Scientist: The target is the HTH rpiR-type domain-containing protein from Lentibacillus sp. CBA3610: MDVVNHFNDNTINLTVLMEQYKNTFTKSEQKLYNYITNNFEQIVYQSLTEIAIDCQVGEATVLRFCRKLGYKGYQEFKLALARELLVREKKRQ

The starting antibody Fv, numbered sequentially along each chain, is: VH: EVQLQQSGAELVRPGASVKLSCTTSGFEFGLLIAHWVKQRPEQGLEWIGRLITAEGETKYDPKFQGKATITVDTSSNTAYLHLSSLTSEDTAVYYCDGRTDDTDFRYWGPGTSVTVSS VL: DIVMTQSPSSLTVTTGEKVTMTCKSSQSLQDGNNKDTFLTWYQQKPGQSPKLLIYWGSTRFSGVPDRFTGSGSGTDFTLSISGVQAEDLAVYYCQNTAKPPYTFGAGTKLELK

A model of the two together, with the target as the first chain:
């Protein structure tokens, strides 16, 4: 699969997108990936700096992770996450 | 090749303002986290603040709140440091440095000398 | 704010000696598991911009000679230079890179005898 073409597809679930890029993550990006997958609901309320501190990675790592997935930065990534959380919440109801 | 170019020396009077520039090349500007650092003559380094270019987010050391403002112009790949209400304590060399990855990989600019004299 | 305290303020040594300088933070530069330490060391030679020496407490930046060793954790950090060379004459700074404000220590100046 051509991973570059998929970062622009808004219909792909964020969890699926991250899994597609999993083998490309550096050690620091892997720490961030693990943090995100274990704290999915918390992240929408955190700034880039707060995540960097909590995950023990640099601010640049967070930014690069988001851009690797095809987002312009953390704010765009966070919007995608928020949309996925809304879908999950509707399914619970 | 990553390069940071900084604007030329400034001689200014007390009470004035100055705008220092840091132009970057050799990497994607959207990945830049631009830091500014002050060094007074024969003294140590003081962290002023940083801007995350893709987010527009700034953080400052409380000592520089109200003194320094960091901005960016993405069309010219340039970060700016604005200093206001200048005093003799602002006489220093001002460095920009850029971080672009998780290794804290830093590219220091050559510095801009600011001299505040009456 | 995290206060960074470096000691000594200056060192005078002979070429070939081992030197050790310290950096102490007022708060831990680690959170949780202690895998990475957010402490960075810089070298600044006279008339030059600072240069990255060591990041994450102990990882040498590309091109930094093996004689430079960073160690320590929590709040207590050490930079060692084994076999000091003339080109090592500089001021060495530590920096908190864990959380803003990203404060520096006052520096340790290394001089030849």
């Amino acid at each position: 699969m051509d991973v570059v073409n998929h970062f622009n597809d808004n219909t792909i679930n964020l969890t699926v997108l991250m899994e597609q890029y999993k083998n490309t993550f550096t050690k620091s990006e892997q720490k961030l990936y693990n943090y995100i997958t274990n704290n999915f609901e918390q992240i929408v309320y955190q700034s880039l700096t707060e995540i960097a501190i909590d995950c023990q990675v640099g601010e640049a790592t967070v930014l690069r992770f988001c851009r690797k997935l095809g987002y312009k930065g953390y704010q765009e990534f966070k919007l995608a996450l928020a949309r996925e959380l809304l879908v999950r919440e509707k399914k619970r109801q | 090749e990553v390069q940071l170019q900084q604007s030329g020396a400034e001689l200014v009077r007390p009470g004035a303002s100055v705008k220092l520039s840091c132009t970057t090349s050799g990497f994607e500007f959207g990945l830049l986290i631009a830091h500014w650092v002050k060094q007074r003559p024969e003294q140590g380094l003081e962290w002023i603040g940083r801007l995350i270019t893709a987010e527009g987010e700034t953080k400052y050391d409380p000592k520089f709140q109200g003194k320094a403002t960091i901005t960016v112009d993405t069309s010219s790949n340039t970060a700016y440091l604005h200093l206001s209400s200048l005093t003799s304590e602002d006489t220093a060399v001002y460095y920009c440095d850029g971080r672009t990855d998780d290794t804290d990989f830093r590219y220091w600019g050559p510095g801009t000398s600011v001299t505040v004299s009456s | 704010d995290i206060v960074m305290t470096q000691s000594p303020s200056s060192l005078t040594v002979t070429t070939g000696e081992k030197v050790t300088m310290t950096c102490k933070s007022s708060q831990s530069l680690q959170d949780g598991n202690n895998k990475d330490t957010f402490l960075t060391w810089y070298q600044q030679k006279p008339g030059q911009s600072p240069k990255l020496l060591i990041y994450w407490g102990s990882t040498r930046f590309s091109g930094v000679p093996d004689r430079f060793t960073g160690s320590g954790s929590g709040t207590d950090f050490t930079l060692s230079i084994s076999g000091v060379q003339a080109e090592d004459l500089a001021v060495y700074y530590c920096q908190n890179t864990a959380k803003p404000p990203y404060t520096f220590g006052a520096g340790t100046k290394l001089e030849l005898k």

All structures and binding outcomes here are computed, not measured.

Should I expect VH E28Y + VH G30D + VL G32T to boost binding?

Colleague: No, expect a decline. VH Glu28 forms a salt bridge with target Arg67, which neutral tyrosine cannot keep, while both glycines only graze the target. Losing that charge may matter, but the variant cannot be placed reliably.

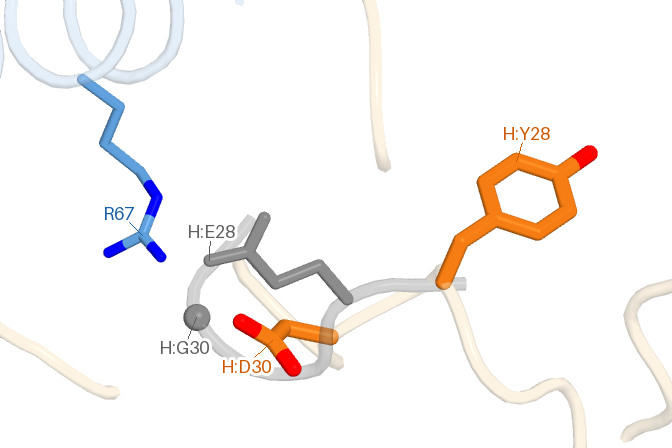
VH G30D + VH E28Y overlaid on the earlier pose near target Arg67, with old side chains gray, new ones orange and target residues blue. These views use one predicted model apiece and draw its polar contacts as dashes; only those that persist from model to model count as bonds in the text.

Scientist: Is the interaction likely to be reinforced by VH E55Y + VH E57Q + VL D31N?

Colleague: No, likely badly undermined. VH Glu55 hydrogen-bonds to the backbone of target Tyr74 and Gln75, VH Glu57 bonds to target Thr49, and VL Asp31 rests against target Gln56. The new contacts are uncertain, but losing three carboxylates plausibly weakens that polar network.

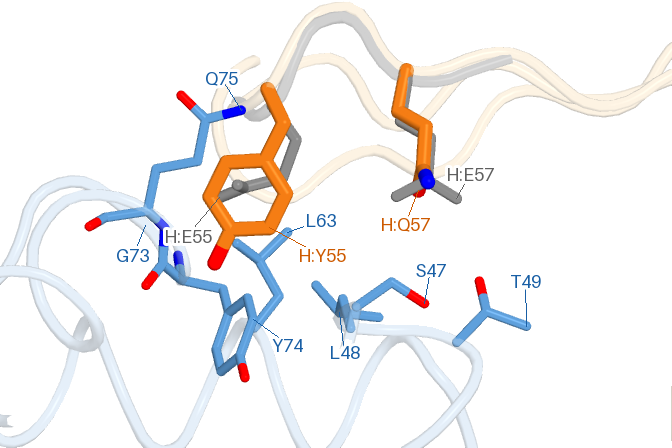
VH E55Y + VH E57Q overlaid on the earlier pose, by target Thr49, Tyr74 and Gln75.

Scientist: Is VH A54V + VH E57D + VH D102S predicted to bind more strongly or weakly than the running best?

Colleague: More weakly. VH Ala54 sits against target Leu63, and VH Asp102 pairs with target Arg64. Serine drops that charge, and aspartate at VH 57 may fall short of target Thr49. No dependable pose emerges to check either idea.

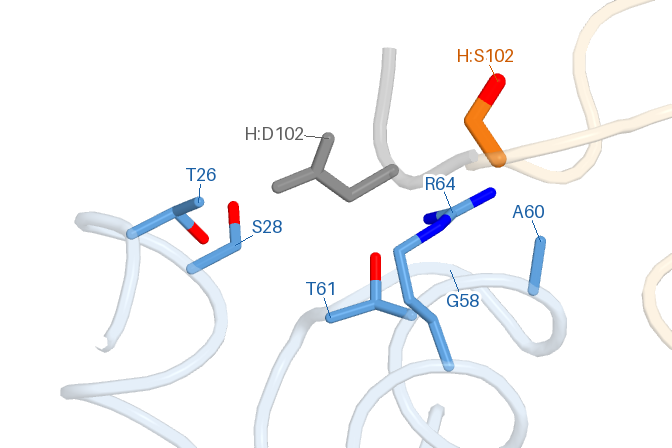
VH D102S near target Thr61 and Arg64.

Scientist: Would VH R50K + VH D102S disrupt binding?

Colleague: Yes, the prediction is weaker binding. VH Arg50 engages both Thr49 and Glu59 on the target. Lysine keeps the charge but offers fewer hydrogen-bonding options, and VH 102 again loses its acid. The binding geometry is unresolved, so either could be responsible.

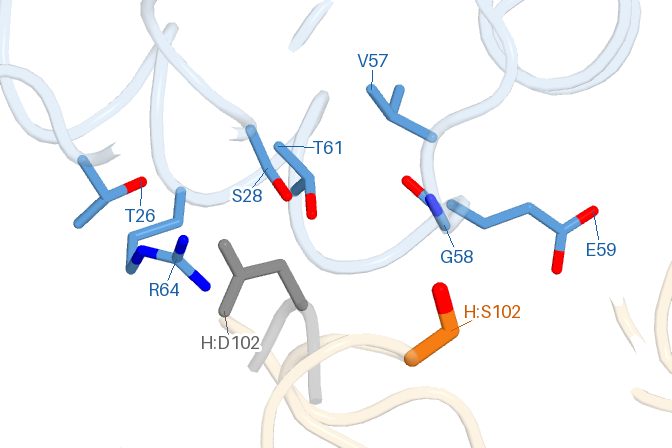
VH D102S overlaid on the earlier pose, near target Thr61 and Arg64.

Scientist: Should I expect a boost from VH I33V + VL G32E?

Colleague: No, expect a drop. VH Ile33 lies against target Glu59 and Ala60, and the smaller valine might leave a gap. Glutamate adds bulk and charge beside target Gln56. Both are guesses, since the placement is unclear.

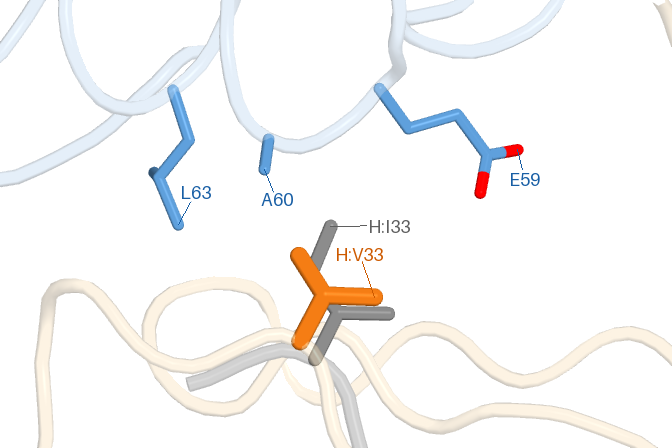
VH I33V beside target Glu59, Ala60 and Leu63.

Scientist: Is VH L31N + VH D102R + VL D36G likely to reinforce the interaction?

Colleague: No, it is likely much weaker. VH Leu31 leans on target Arg64 and Arg67, while VH Asp102 and VL Asp36 form salt bridges to target Arg64 and Lys31. No trustworthy pose remains, but removing both acids and adding arginine probably suits this basic surface poorly.

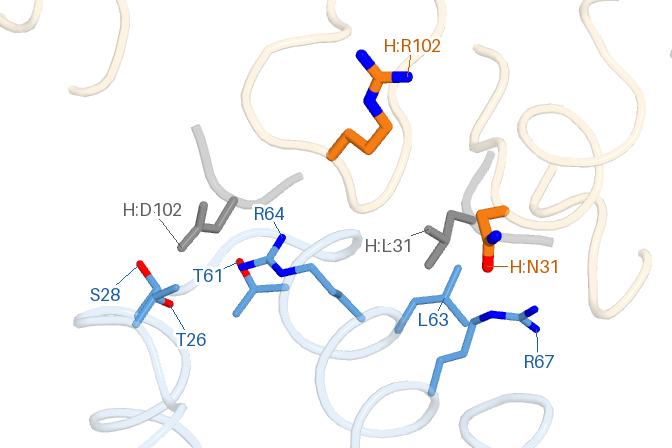
VH D102R + VH L31N overlaid on the earlier pose, near target Arg64 and Arg67.

Scientist: Is the VH E28D + VH R99L variant a stronger or weaker binder?

Colleague: Stronger, by prediction, and it becomes the running best. VH Asp28 keeps the salt bridge to target Arg67. VH Arg99 had no stable partner, whereas leucine meets target Ala60, although VH Ala54 loses target Leu63. Replacing an unpaired charge with nonpolar contact may help, but the mutations aren't tested separately.

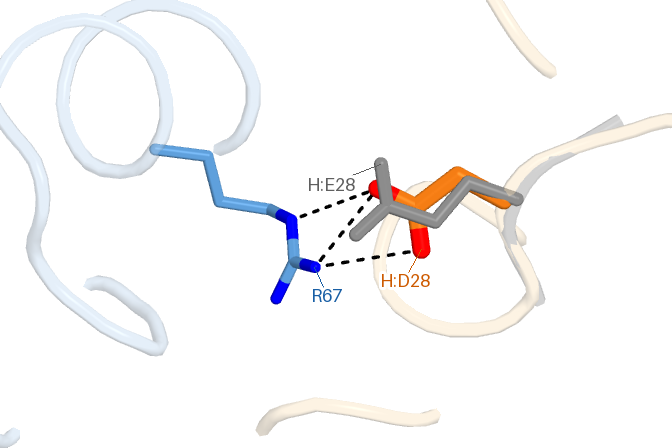
VH E28D beside target Arg67.

Scientist: Would VH E55S + VH D101Q disrupt binding?

Colleague: Yes, severely, in the model. VH Asp101 only skims target Ala60 and Arg64, but VH Glu55 holds the backbone of target Tyr74 and Gln75. Serine is uncharged and probably too short for that job, though the new arrangement is uncertain.

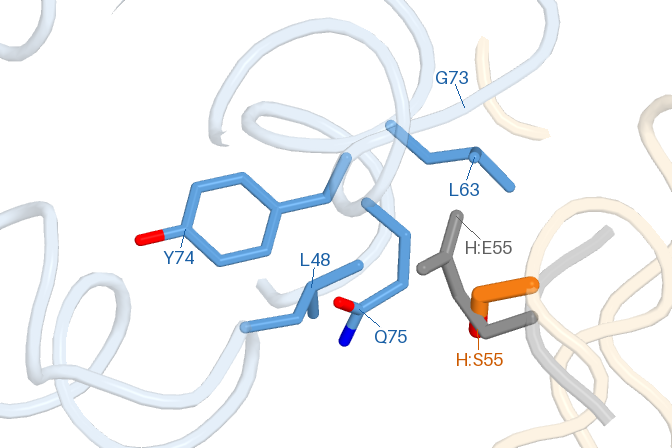
VH E55S overlaid on the earlier pose, near target Gly73, Tyr74 and Gln75.

Scientist: Should I expect VH E55Q + VL K99W to improve binding?

Colleague: No, expect it to fall. Glutamine matches glutamate's length yet loses both backbone bonds, suggesting that VH 55 needs the carboxylate. VL Trp99 keeps lysine's contact with target Ile53 and adds Gln56, while VL Pro100 replaces VL Tyr102 in packing against target Glu59.

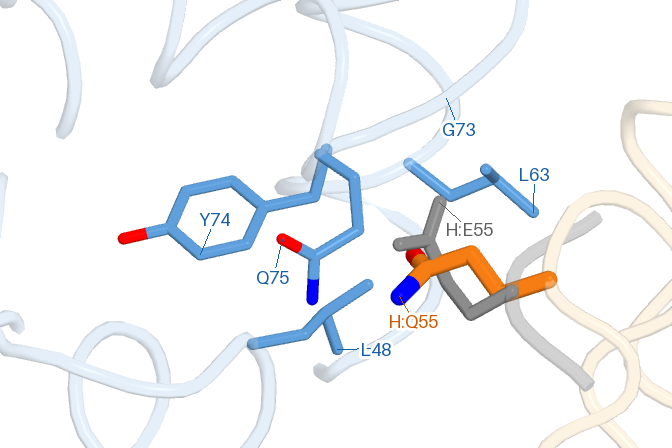
VH E55Q near target Leu48, Tyr74 and Gln75.

Scientist: Is the interaction likely to be reinforced by VH L31Y + VH D101Q + VL Y102R?

Colleague: No, likely greatly undermined. VH Leu31 fits against target Leu63, Arg64 and Arg67, where tyrosine may be too bulky. VL Tyr102 gives target Glu59 a hydrogen bond and a ring to rest on, and arginine lacks the ring. Without a credible pose, I can't divide the blame among the three.

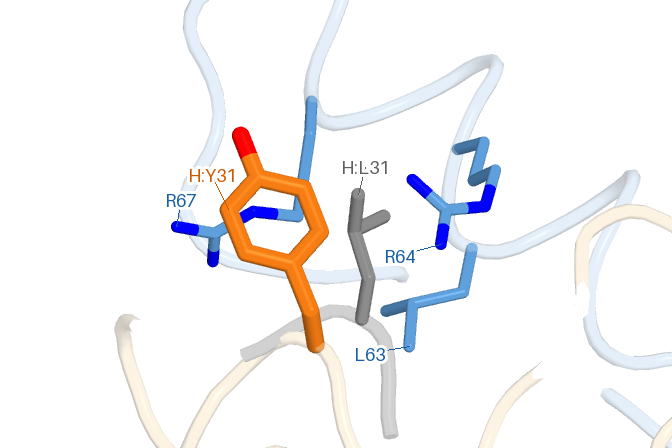
VH L31Y near target Leu63, Arg64 and Arg67.

Scientist: Is VH K59S + VH D102S predicted to be stronger or weaker than the running best?

Colleague: Neither, about on par, so it isn't kept. VH 59 loses its contact with target Thr49. In this background, VH Asp102 bonds to target Thr26 but sits near the acidic Glu29, whereas serine just brushes target Thr61. Relieved repulsion may offset the lost contacts.

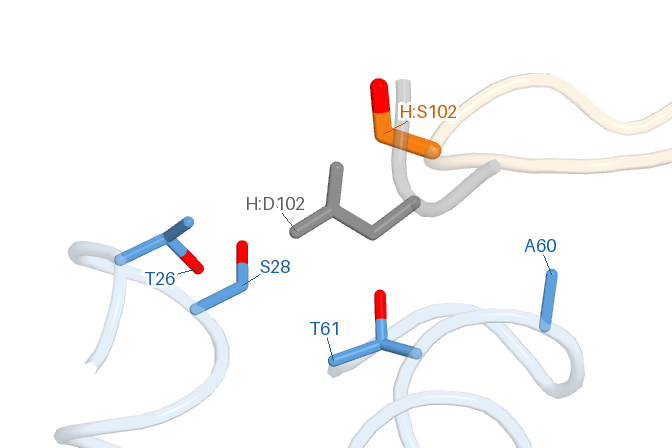
VH D102S near target Thr26 and Thr61.

Scientist: Would VH G30S + VH R50Y disrupt binding?

Colleague: Yes, computed binding declines. VH Ser30 gains a hydrogen bond to target Arg67, and VH Tyr50 bonds to target Thr49 and Glu59, though without arginine's salt bridge. VH Glu57 gains bonds too, while VH Lys59 and VL Pro100 leave target Thr49. These mixed changes don't clearly explain the decline.

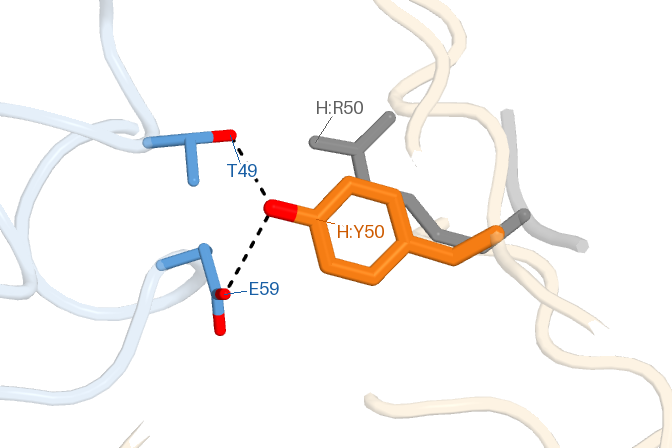
VH R50Y beside target Thr49 and Glu59.

Scientist: Should I expect VH D101A + VL N33D + VL A98L to boost binding?

Colleague: Yes, a boost is likely, and all three carry forward. Where aspartate hardly touched, VH Ala101 nestles against target Ala60 and Leu63, and its backbone bonds to target Arg64. VH Asp104 gains a salt bridge to that arginine, though VH Leu31 loses contact with it. Neither new VL residue has a lasting contact, so a closer CDR-H3 fit is a plausible but unisolated cause.

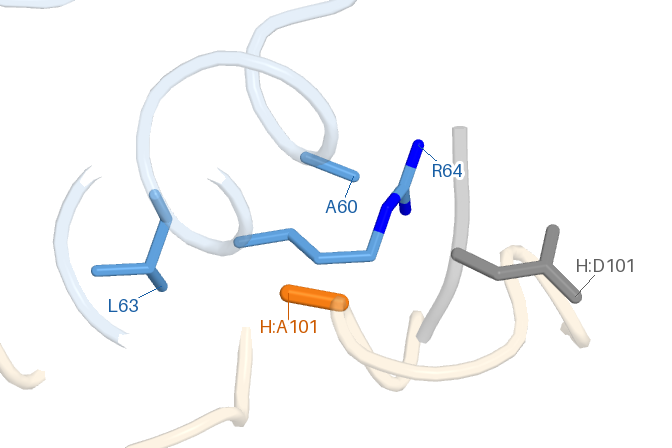
VH D101A beside target Ala60, Leu63 and Arg64.

Scientist: Is VH G30R + VH E57D + VL D31F likely to reinforce the interaction?

Colleague: No, it likely weakens it sharply. VH Arg30 puts a positive charge against target Arg67, the shorter VH Asp57 loses its bonds to target Thr49, and VL Phe31 gives up aspartate's salt bridge to target Lys31. Each could contribute.

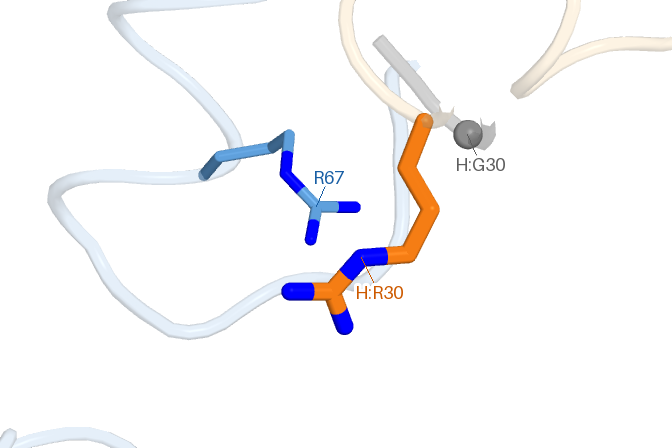
VH G30R beside target Arg67.

Scientist: Is VL D31Q + VL N34W a stronger or weaker binder?

Colleague: Predicted weaker. VL Gln31 touches target Ile53 and Gln56 but has no salt bridge to Lys31. Tryptophan trades asparagine's contact with target Lys27 for Lys31 and Gln56, and VL Tyr102 stops packing against target Glu59. The added bulk apparently doesn't make up for those losses.

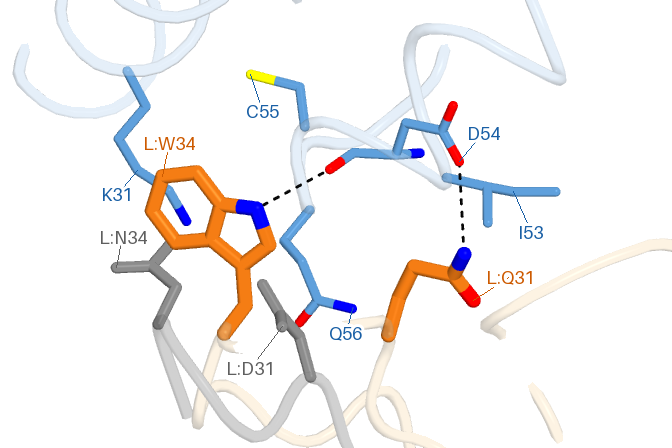
VL N34W + VL D31Q near target Lys31, Ile53 and Gln56, with the old binder overlaid on the new pose.

Scientist: Would VH R50H + VH D104E disrupt binding?

Colleague: No, predicted binding improves, making this the running best. VH His50 gives up arginine's salt bridge and its bond to target Thr49, but bonds to and packs against target Glu59. The longer VH Glu104 keeps the target Arg64 salt bridge and adds packing. VH Glu57 gains bonds to target Ser47 and the Leu48 backbone. Either mutation could drive the gain.

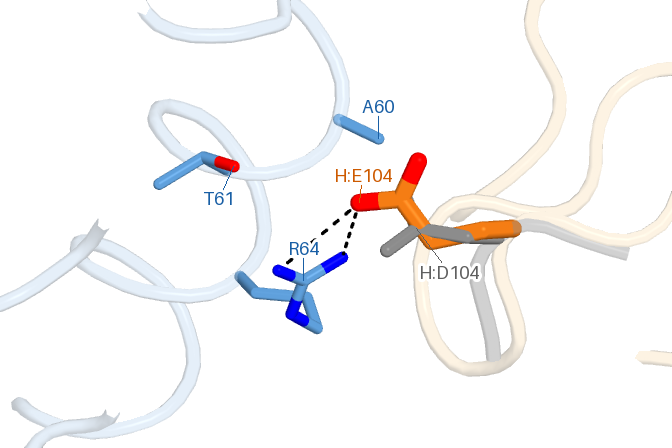
VH D104E near target Ala60, Thr61 and Arg64.

Scientist: Should I expect VH H50Y + VH I52N to boost binding?

Colleague: No, expect a steep decline. VH Ile52 covers target Leu48 and Glu59, and polar asparagine probably suits the leucine poorly. Tyrosine may also fit worse than histidine, as it featured in an earlier decline. The pose is too uncertain to tell.

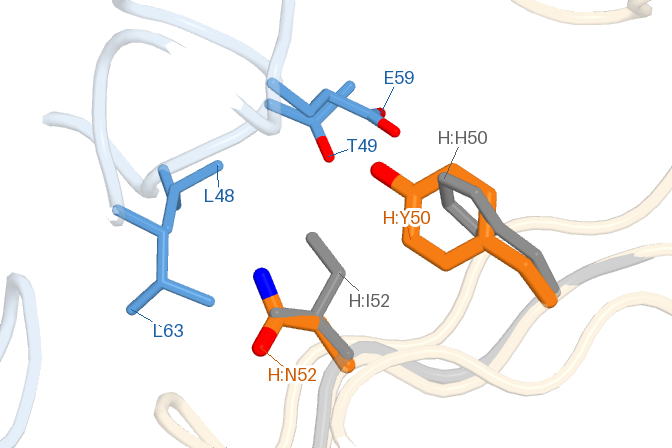
VH I52N + VH H50Y overlaid on the earlier pose, near target Leu48 and Glu59.

Scientist: Which design is best overall?

Colleague: The one carrying VH E28D + R50H + R99L + D101A + D104E and VL N33D + A98L. It has a confidently modelled interface and is predicted to bind far better than the start: VH: EVQLQQSGAELVRPGASVKLSCTTSGFDFGLLIAHWVKQRPEQGLEWIGHLITAEGETKYDPKFQGKATITVDTSSNTAYLHLSSLTSEDTAVYYCDGLTADTEFRYWGPGTSVTVSS VL: DIVMTQSPSSLTVTTGEKVTMTCKSSQSLQDGDNKDTFLTWYQQKPGQSPKLLIYWGSTRFSGVPDRFTGSGSGTDFTLSISGVQAEDLAVYYCQNTLKPPYTFGAGTKLELK

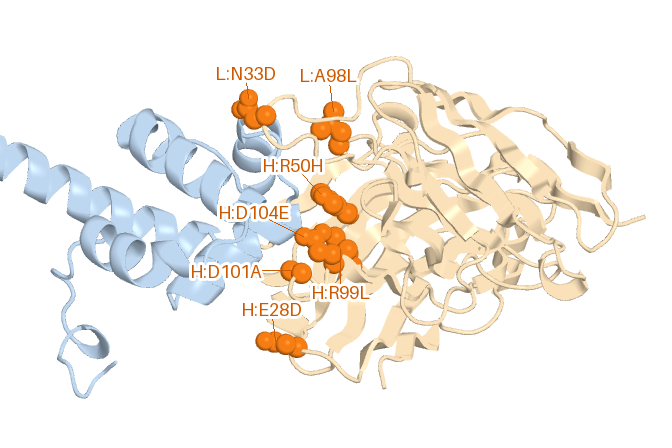
The final complex, with the target pale blue, the binder pale orange and changed side chains as orange spheres.

Scientist: What does this target want from a binder?

Colleague: The predictions favor acids facing its basic helical residues: VH Asp28 at Arg67, VH Glu104 at Arg64 and VL Asp31 at Lys31. They also favor full-length glutamates, at VH 55 for the target's Tyr74 and Gln75 backbone and at VH 57 for Ser47 through Thr49. Target Glu59 suits hydrogen-bonding rings, VH His50 and VL Tyr102. Nonpolar side chains supply the packing: VH Ala101 at target Ala60 and Leu63, VH Leu31 at Leu63 and VH Ile52 at Leu48.

The predictions argue against neutralizing those acids, shortening VH Glu57, putting polar residues at those packing sites or adding positive charge near the target's arginines. Every variant combines mutations, so each single-position preference remains an inference.